# Substitutions in an antibody Fv modelled against molybdenum cofactor guanylyltransferase

The target, molybdenum cofactor guanylyltransferase from Betaproteobacteria: MIQREQITGLVLAGGRGSRMGGVDKGLQTLDGEPLVQHALRRIAPQVGSLMISANRHPEVYRGYGFPVLPDADTAYPGPLAGFLAGLLHCRTEWMATVPCDTPRFPEDLVATLAAAAGDARAVVAVTEEAGERQRQSVFCLLRADLHVDLAAYLGEGGRKIEWWLERQGCVDVLFDDVGAFFNANTLDELRRLGAA

The starting Fv, its heavy (HC) and light (LC) chains each numbered sequentially: VH: QVKLQQSGAEFVKAGASVKLSCKTSGYSITDAYMHWVKQSPGQGLEWIGEILPRHGAINYNQKFKGKATLTVDKSSSTAYMHLNSLTSEDSAVYYCTSAQIDSLSWGQGTTVTVSS VL: DIELTQSPLSLPVSLGDQASISCTSSQSLVDFRENSDLHWYLQKPGQSPKLLIYTASNRASGVPDRFSGSGSGTDFTLKISRVEAADLGIYFCSQSYDVPLTFGGGTKLEIK

Co-folded model of the target and the binder:
Amino acid sequence: MIQREQITGLVLAGGRGSRMGGVDKGLQTLDGEPLVQHALRRIAPQVGSLMISANRHPEVYRGYGFPVLPDADTAYPGPLAGFLAGLLHCRTEWMATVPCDTPRFPEDLVATLAAAAGDARAVVAVTEEAGERQRQSVFCLLRADLHVDLAAYLGEGGRKIEWWLERQGCVDVLFDDVGAFFNANTLDELRRLGAA
Amino acid sequence: QVKLQQSGAEFVKAGASVKLSCKTSGYSITDAYMHWVKQSPGQGLEWIGEILPRHGAINYNQKFKGKATLTVDKSSSTAYMHLNSLTSEDSAVYYCTSAQIDSLSWGQGTTVTVSS
Amino acid sequence: DIELTQSPLSLPVSLGDQASISCTSSQSLVDFRENSDLHWYLQKPGQSPKLLIYTASNRASGVPDRFSGSGSGTDFTLKISRVEAADLGIYFCSQSYDVPLTFGGGTKLEIK
Repeated sequence: MIQREQITGLVLAGGRGSRMGGVDKGLQTLDGEPLVQHALRRIAPQVGSLMISANRHPEVYRGYGFPVLPDADTAYPGPLAGFLAGLLHCRTEWMATVPCDTPRFPEDLVATLAAAAGDARAVVAVTEEAGERQRQSVFCLLRADLHVDLAAYLGEGGRKIEWWLERQGCVDVLFDDVGAFFNANTLDELRRLGAA
Repeated sequence: QVKLQQSGAEFVKAGASVKLSCKTSGYSITDAYMHWVKQSPGQGLEWIGEILPRHGAINYNQKFKGKATLTVDKSSSTAYMHLNSLTSEDSAVYYCTSAQIDSLSWGQGTTVTVSS
Repeated sequence: DIELTQSPLSLPVSLGDQASISCTSSQSLVDFRENSDLHWYLQKPGQSPKLLIYTASNRASGVPDRFSGSGSGTDFTLKISRVEAADLGIYFCSQSYDVPLTFGGGTKLEIK
């Protein structure tokens, strides 16, 4: 089926709108290591090549040894601008996306999405909490040729990632471990409560 | 506990320079951005800039570029802001602030008063 | 630069009242996670600002649940369901979507 060599990983580290509380999340640390480094280490064995989406401090991110992409079009905020930049630079058939602020995402994330793709052009991770399914919309496997459809969607004024994924007929893939999708803030809160 | 301890009030003449300090404890100063914010009476809050000490990455508000210089001394866990060519418009309270992953801390503020 | 406009500038209340403060951004603050990078601070007299709400609707640690934030994109609201004396001071919104980081002009919550 889809082999890891056919997949480029995109780590969303510091693209437009990637700050929380006035900080660039990708360069802040968890357990003494920058969040982007946690994400790079975790996705590298799952893909054939890597890119980083970042708008601030590109020289720092380049130090990790991967191409650094700013947003493709600064007129359109949101995660889809980073997706578009990645798809335009992707040289493999598929691109997998992960955010930098979820350092414990599944070690089989990309393989699981790839196995479920079938004829679909977009595959997205889903978790379930209290009987409700939630798309983890920044954890995707996308065909690289979707850059055409994405550019059109953004040009029409579309902004919501979930609505764009619906237009592509995306396949939802359920992951059982909700905790694997906790962001760094949630992990720190759980650590504080456990330490108390 | 994260704590940001700022240096004391400054009373300086116009044209002089001042170097404000912000000493950190309760976390490694290299692990988070340090921001500086100006609060003028009647003008509210203005962001001056940020520094990420691990990599030395700095962003300035264009309004303060050339006016403010941000540095960090990692060995003393102290962030500094140097303000040059002071005028009465620089009279304000200056805060340092640091956002950890799970918290946001502000220093107590340093009042700078510039006399002509 | 992203401009944040707060309303009202002064909000006189009686203790126990509900209070509502608005903040409007000159452009959308929606980030790559689809969060709105809009935050609320309270500055009590003689004190530094303190974070109340981050990313539009999330209460910071230790903030009572009578504080709530809502809104997305460009229009945001902070509500206090029952004002207490400890809530008096100046409320600021701020955005971390893009540099320079900017603040609203402030809303003074004070006793009638």

All structures and binding effects described here are predicted by computation, and none is measured.

## 1. LC p.Ser96Tyr

The starting design is the first baseline. It has no reliably modelled pose, so the partners of this CDR-L3 serine are unknown. Changing it to tyrosine lowers predicted affinity. The bulkier variant also lacks a dependable pose, leaving the loss unexplained.

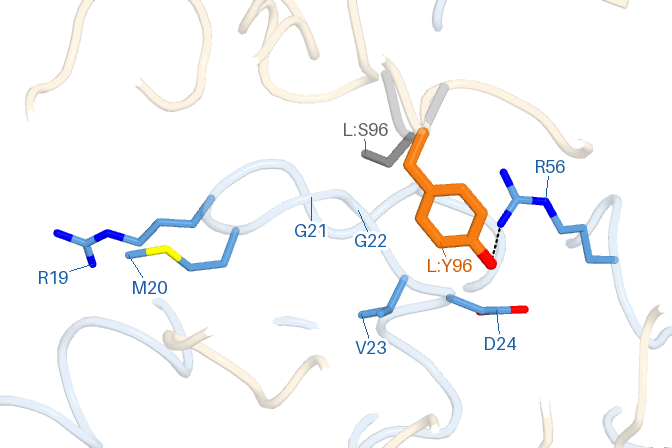
LC p.Ser96Tyr near target Arg19 to Asp24 and Arg56, with the old side chain gray, the new orange and target residues blue. Only one of the repeated predictions is pictured each time, with dashes for its possible hydrogen bonds; the text follows the consensus of the predictions, so the two can differ.

## 2. LC p.Asp31Asn and p.Tyr97Phe

These substitutions remove a charge from CDR-L1 and a hydroxyl from CDR-L3, at positions without assignable contacts. The computed change in binding is negligible. Placement stays uncertain, and the pair is not kept.

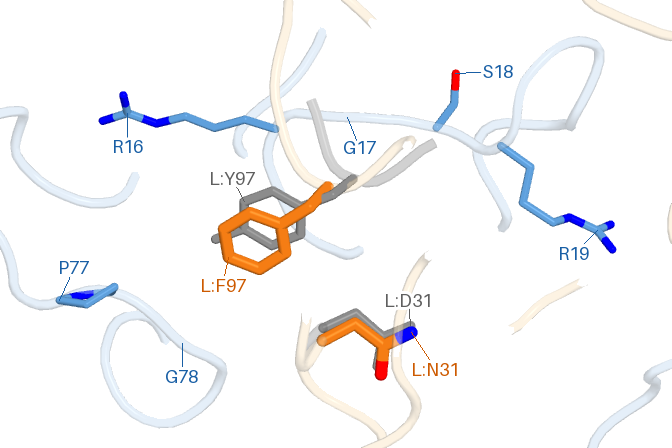
LC p.Asp31Asn and p.Tyr97Phe with target Arg16 to Arg19, Pro77 and Gly78.

## 3. LC p.Arg33Tyr

An aromatic ring replaces a CDR-L1 arginine whose partners are undefined. The substitution reduces predicted affinity for the target. No trustworthy pose emerges to show why.

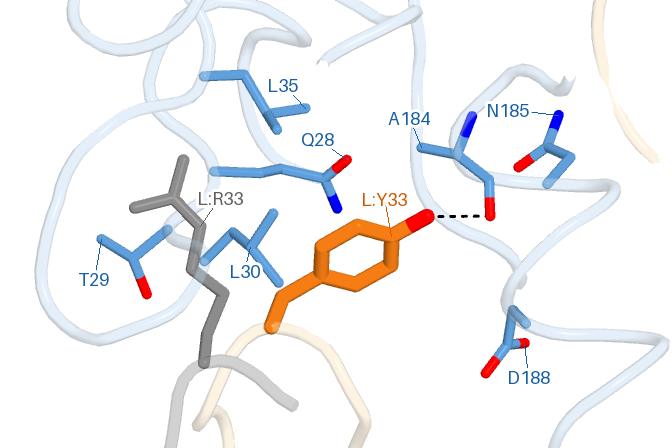
LC p.Arg33Tyr near target Gln28, Thr29 and Asn185, with the old binder laid onto the new pose.

## 4. HC p.Ala99Val and LC p.Asp98Ser

CDR-H3 gains a branched side chain and CDR-L3 loses an acid, neither site having established contacts. The variant is expected to bind less strongly. Its pose is unresolved, and neither substitution can be singled out.

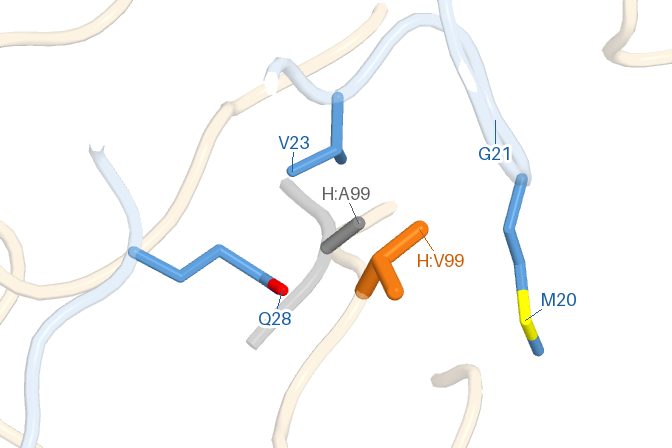
HC p.Ala99Val with target Met20, Gly21, Val23 and Gln28.

## 5. LC p.Arg33Leu

The same arginine, still without defined partners, becomes leucine. With this modification, modelled affinity falls. There is again no reliable pose, but losses with both tyrosine and leucine suggest that arginine's charge or reach matters.

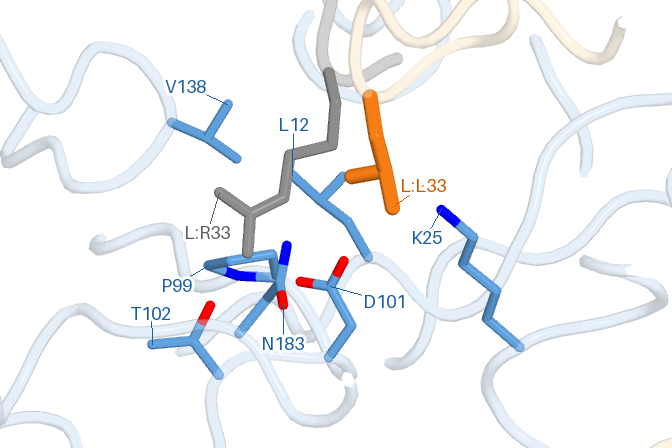
LC p.Arg33Leu with target Pro99, Asp101, Thr102 and Asn183.

## 6. LC p.Ser61Arg

A long, basic side chain replaces a CDR-L2 serine of unknown contacts. The predicted effect on binding is essentially nil. The complex remains ill defined, and the starting design stays the baseline.

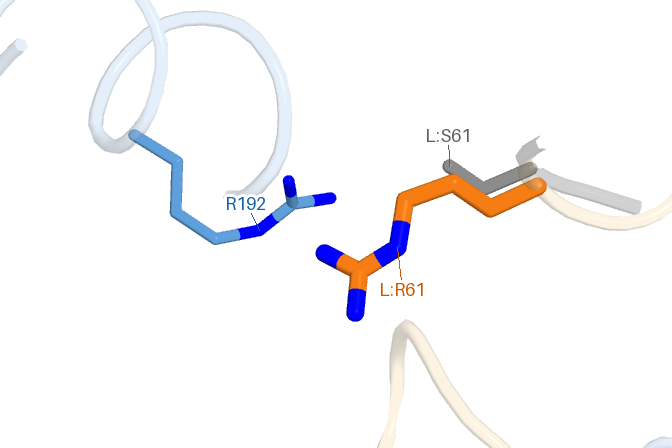
LC p.Ser61Arg with target Arg192.

## 7. HC p.Tyr33Glu

A CDR-H1 tyrosine with no assignable partners becomes an acid. The substitution greatly enhances predicted affinity, and the variant becomes the baseline.

A well-defined pose appears. HC Glu33 forms a salt bridge with target Arg56, hydrogen-bonds to the backbone of target Asp24 and rests against target Val23. A carboxylate can pair with an arginine while accepting a backbone hydrogen bond, a combination unavailable to tyrosine that probably anchors the complex.

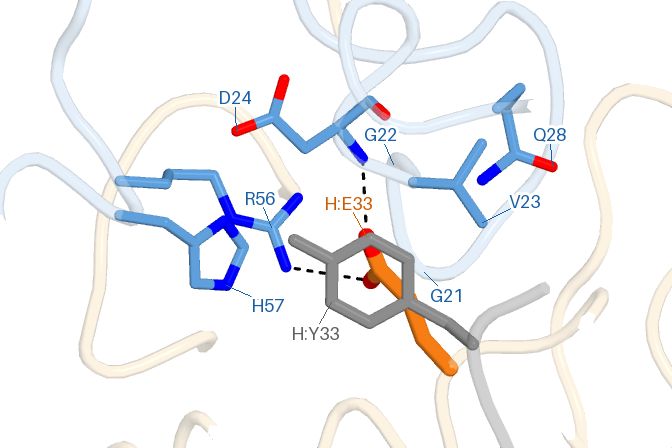
HC p.Tyr33Glu with target Val23, Asp24 and Arg56.

## 8. HC p.His55Met and LC p.Tyr54Gln

HC His55, in CDR-H2, lies against target Leu27 and Val60, while the framework residue LC Tyr54 leans on target Arg19. The doubly substituted variant is predicted to bind less strongly and is dropped.

Methionine keeps the histidine's partners, but glutamine trades the arginine contact for a hydrogen bond to the backbone of target Gly21. Lost aromatic packing is a plausible cause, although the substitutions are not tested separately.

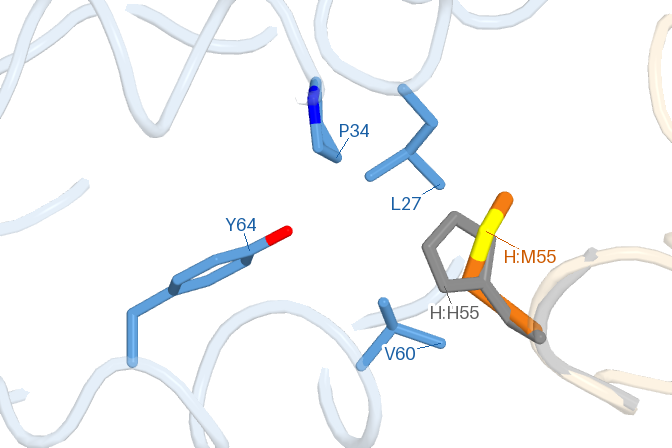
HC p.His55Met with target Leu27, Pro34, Val60 and Tyr64.

## 9. LC p.Asp31Met

This CDR-L1 aspartate only grazes target Arg16 and Pro79. When it becomes methionine, computed affinity falls.

Methionine settles against target Gly15, while LC Arg33 loses its contact with target Pro99. The longer, hydrophobic side chain may unsettle the loop around it.

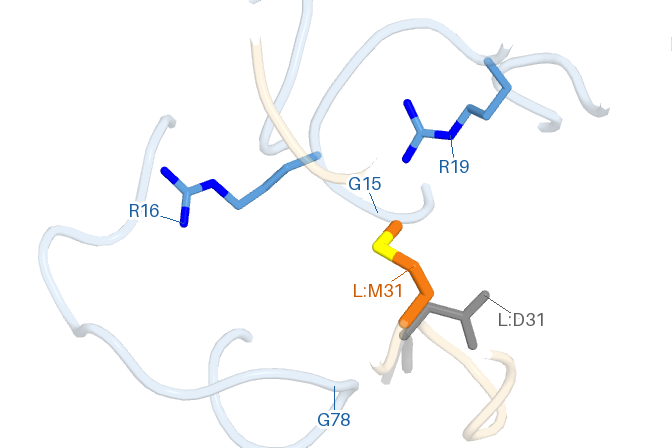
LC p.Asp31Met with target Gly15, Arg16, Arg19 and Gly78.

## 10. HC p.Glu33Tyr and p.Ile101Tyr

HC Glu33 engages target Val23, Asp24 and Arg56. HC Ile101, in CDR-H3, nestles among target Lys25, Gln28, Asn185, Thr186, Leu187 and Leu190. With tyrosine at both positions, the predicted change in binding is a large decrease.

The defined pose disappears. Removing the glutamate could account for this alone, given variant 7, so the effect of tyrosine at HC 101 remains unknown.

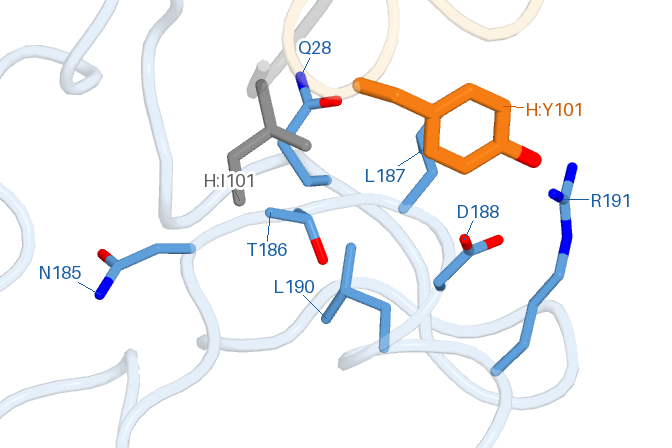
HC p.Ile101Tyr near target Gln28 and Asn185 to Leu187, with the variant laid onto the earlier design's pose.

## 11. LC p.Phe32Leu

This CDR-L1 phenylalanine lies across target Gly14, Gly15 and Pro79. The leucine substitution enhances modelled affinity and is carried into the baseline.

Leucine retains target Pro79 and reaches target Leu12 and Val138. Its smaller, branched side chain seems to fit among these aliphatic groups better than a flat ring does.

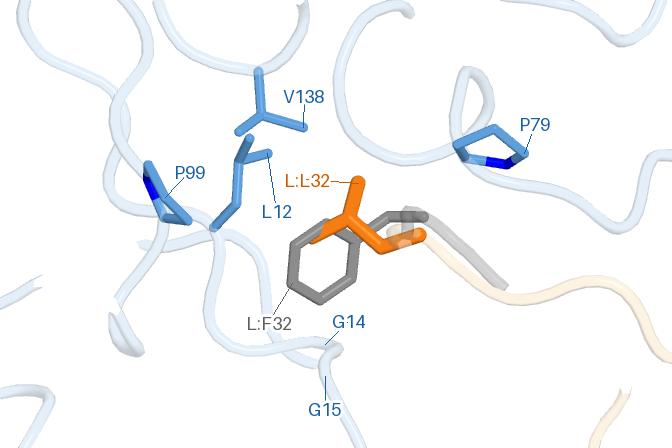
LC p.Phe32Leu with target Leu12, Gly14, Gly15, Pro79 and Val138.

## 12. LC p.Asp31Met

Methionine is tried in the updated baseline, where LC Asp31 just brushes target Pro79. The variant is expected to bind less strongly.

Methionine makes the same marginal contact. HC Asn59 gains a hydrogen bond to the backbone of target Arg56, and LC Arg33 meets target Val138, but LC Leu32 loses target Leu12. As in variant 9, a loop neighbor gives up a contact, suggesting an indirect cost.

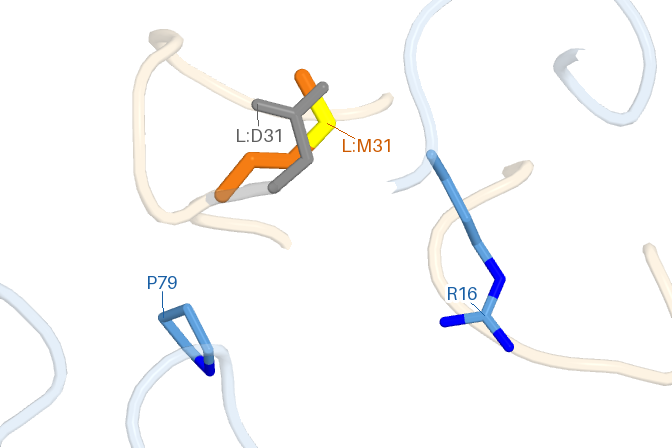
LC p.Asp31Met with target Arg16 and Pro79.

## 13. HC p.Ser103Tyr

This CDR-H3 serine has no persistent contact with the target. On its replacement by tyrosine, predicted affinity holds steady, and the baseline is unchanged.

The ring only skims target Met20. HC Gln100 gains packing against target Leu187, and LC Tyr54 a hydrogen bond to target Arg19, without evident benefit. The position appears peripheral enough to tolerate bulk.

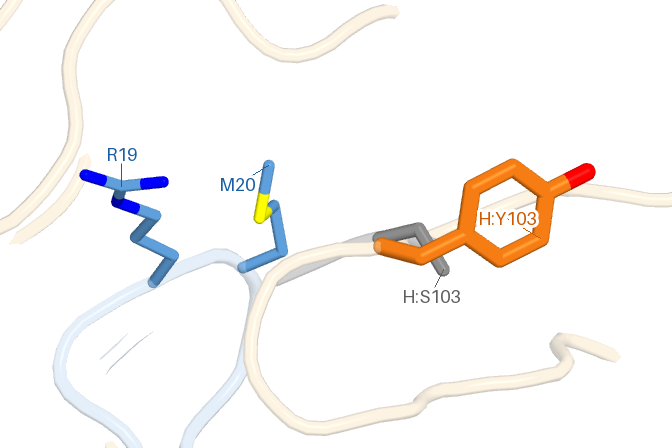
HC p.Ser103Tyr with target Arg19 and Met20.

## 14. HC p.Leu52Asn

This CDR-H2 leucine presses against target His57. For asparagine, the computed change in binding is a steep decrease.

The variant cannot be placed reliably. Asparagine is similar in size but polar, so a nonpolar surface against the histidine ring probably helps hold the pose.

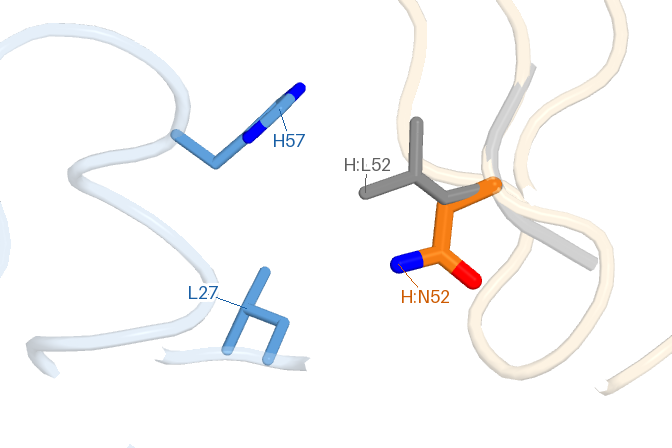
HC p.Leu52Asn near target Leu27 and His57, with the variant laid onto the earlier design's pose.

## 15. HC p.Ala57Val

This CDR-H2 alanine also sits against target His57. The valine substitution reduces predicted affinity.

Valine contacts target Glu59 and Val60 instead, and HC Ile101 loses target Leu190. The added bulk may push the heavy chain out of its preferred position.

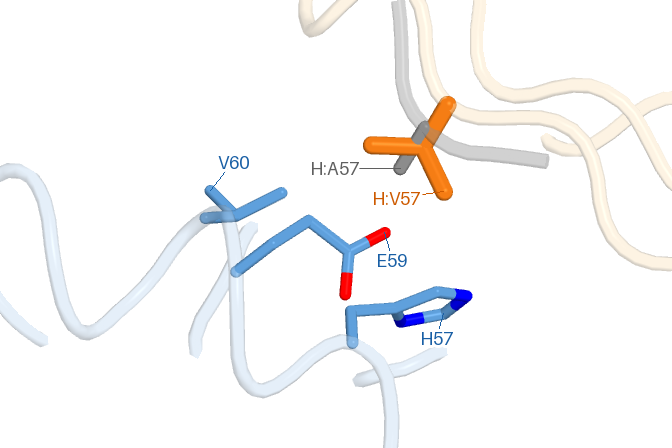
HC p.Ala57Val with target His57, Glu59 and Val60.

## 16. LC p.His39Lys and p.Asp98Asn

LC His39, in CDR-L1, scarcely reaches target Met20, while LC Asp98, in CDR-L3, forms a salt bridge with target Arg16. The variant carrying both substitutions is predicted to bind more strongly and becomes the baseline.

Lysine hydrogen-bonds to the backbone of target Met20. Asparagine gives up the salt bridge, keeping only faint contact with target Arg16 and Arg56. Hydrogen bonds also appear from HC Asp31 to target Thr29, and from HC Arg54 and His55 to the backbones of target Gly32 and Leu27, respectively. Lysine's reach to a backbone carbonyl may help seat the whole Fv, but the credit belongs to the pair.

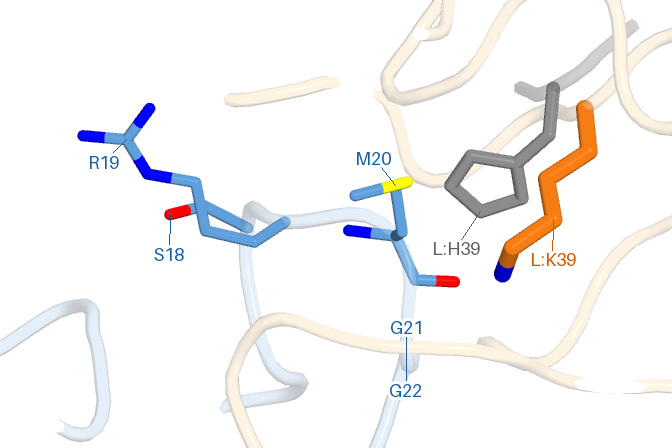
LC p.His39Lys with target Ser18 to Gly22.

## 17. HC p.His55Phe

HC His55 now hydrogen-bonds to the backbone of target Leu27 and packs against target Leu27, Pro34 and Val60. With phenylalanine in its place, modelled affinity stays about level, and histidine is retained.

The packing survives but the hydrogen bond does not. HC Asp31 also loses its bond to target Thr29, and HC Asp102 its contact with target Arg19. A more hydrophobic ring on this nonpolar patch may offset those losses.

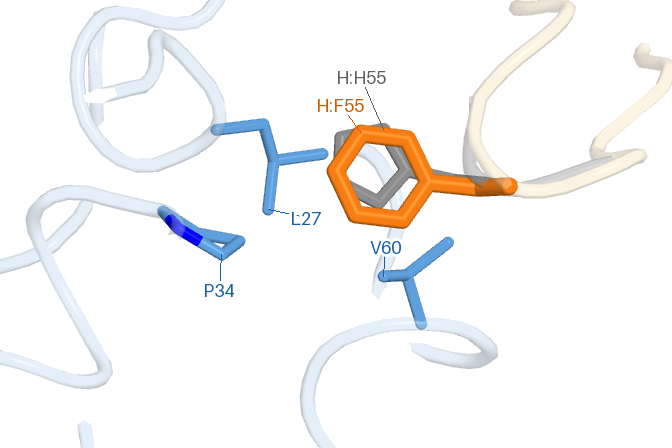
HC p.His55Phe with target Leu27, Pro34 and Val60.

## The resulting design

Variant 16 is the best overall, with a well-defined modelled interface and far stronger predicted binding than the start. It carries HC p.Tyr33Glu and LC p.Phe32Leu, p.His39Lys and p.Asp98Asn.

Its sequence: VH: QVKLQQSGAEFVKAGASVKLSCKTSGYSITDAEMHWVKQSPGQGLEWIGEILPRHGAINYNQKFKGKATLTVDKSSSTAYMHLNSLTSEDSAVYYCTSAQIDSLSWGQGTTVTVSS VL: DIELTQSPLSLPVSLGDQASISCTSSQSLVDLRENSDLKWYLQKPGQSPKLLIYTASNRASGVPDRFSGSGSGTDFTLKISRVEAADLGIYFCSQSYNVPLTFGGGTKLEIK

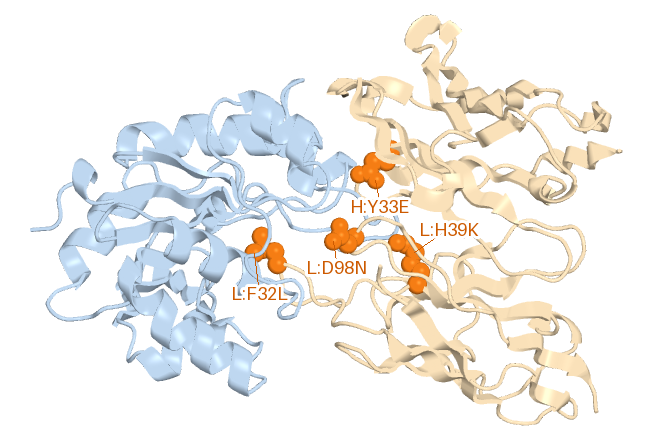
The whole final complex, with the target pale blue, the binder pale orange and side chains differing from the start as orange spheres.

## What the target wants from a binder

Above all, the predictions favor an acid at HC 33, facing target Arg56 and the Asp24 backbone. HC Glu50 pairs with the same arginine, although it is never varied. Beside target His57, they favor nonpolar leucine at HC 52 and small alanine at HC 57. Either histidine or phenylalanine at HC 55 suits the patch of target Leu27, Pro34 and Val60. HC Ile101 packs extensively around target Gln28 and Leu187, though no variant isolates its contribution.

In the light chain, the models prefer leucine at LC 32 for target Leu12, Pro79 and Val138. They keep LC Arg33, which in the final pose forms a salt bridge with target Asp101 and a hydrogen bond with target Thr102. The target loop from Arg16 to Gly22 is held largely through its backbone, which calls for hydrogen-bond donors such as LC Lys39 (favored together with LC Asn98), Thr55 and Ser96.

The predictions argue against tyrosine at HC 33, asparagine at HC 52, valine at HC 57, methionine at LC 31, tyrosine or leucine at LC 33, and tyrosine at LC 96. Here, added bulk brings no predicted gain by itself, while the clearest advances come from matching charge and shape to a specific site.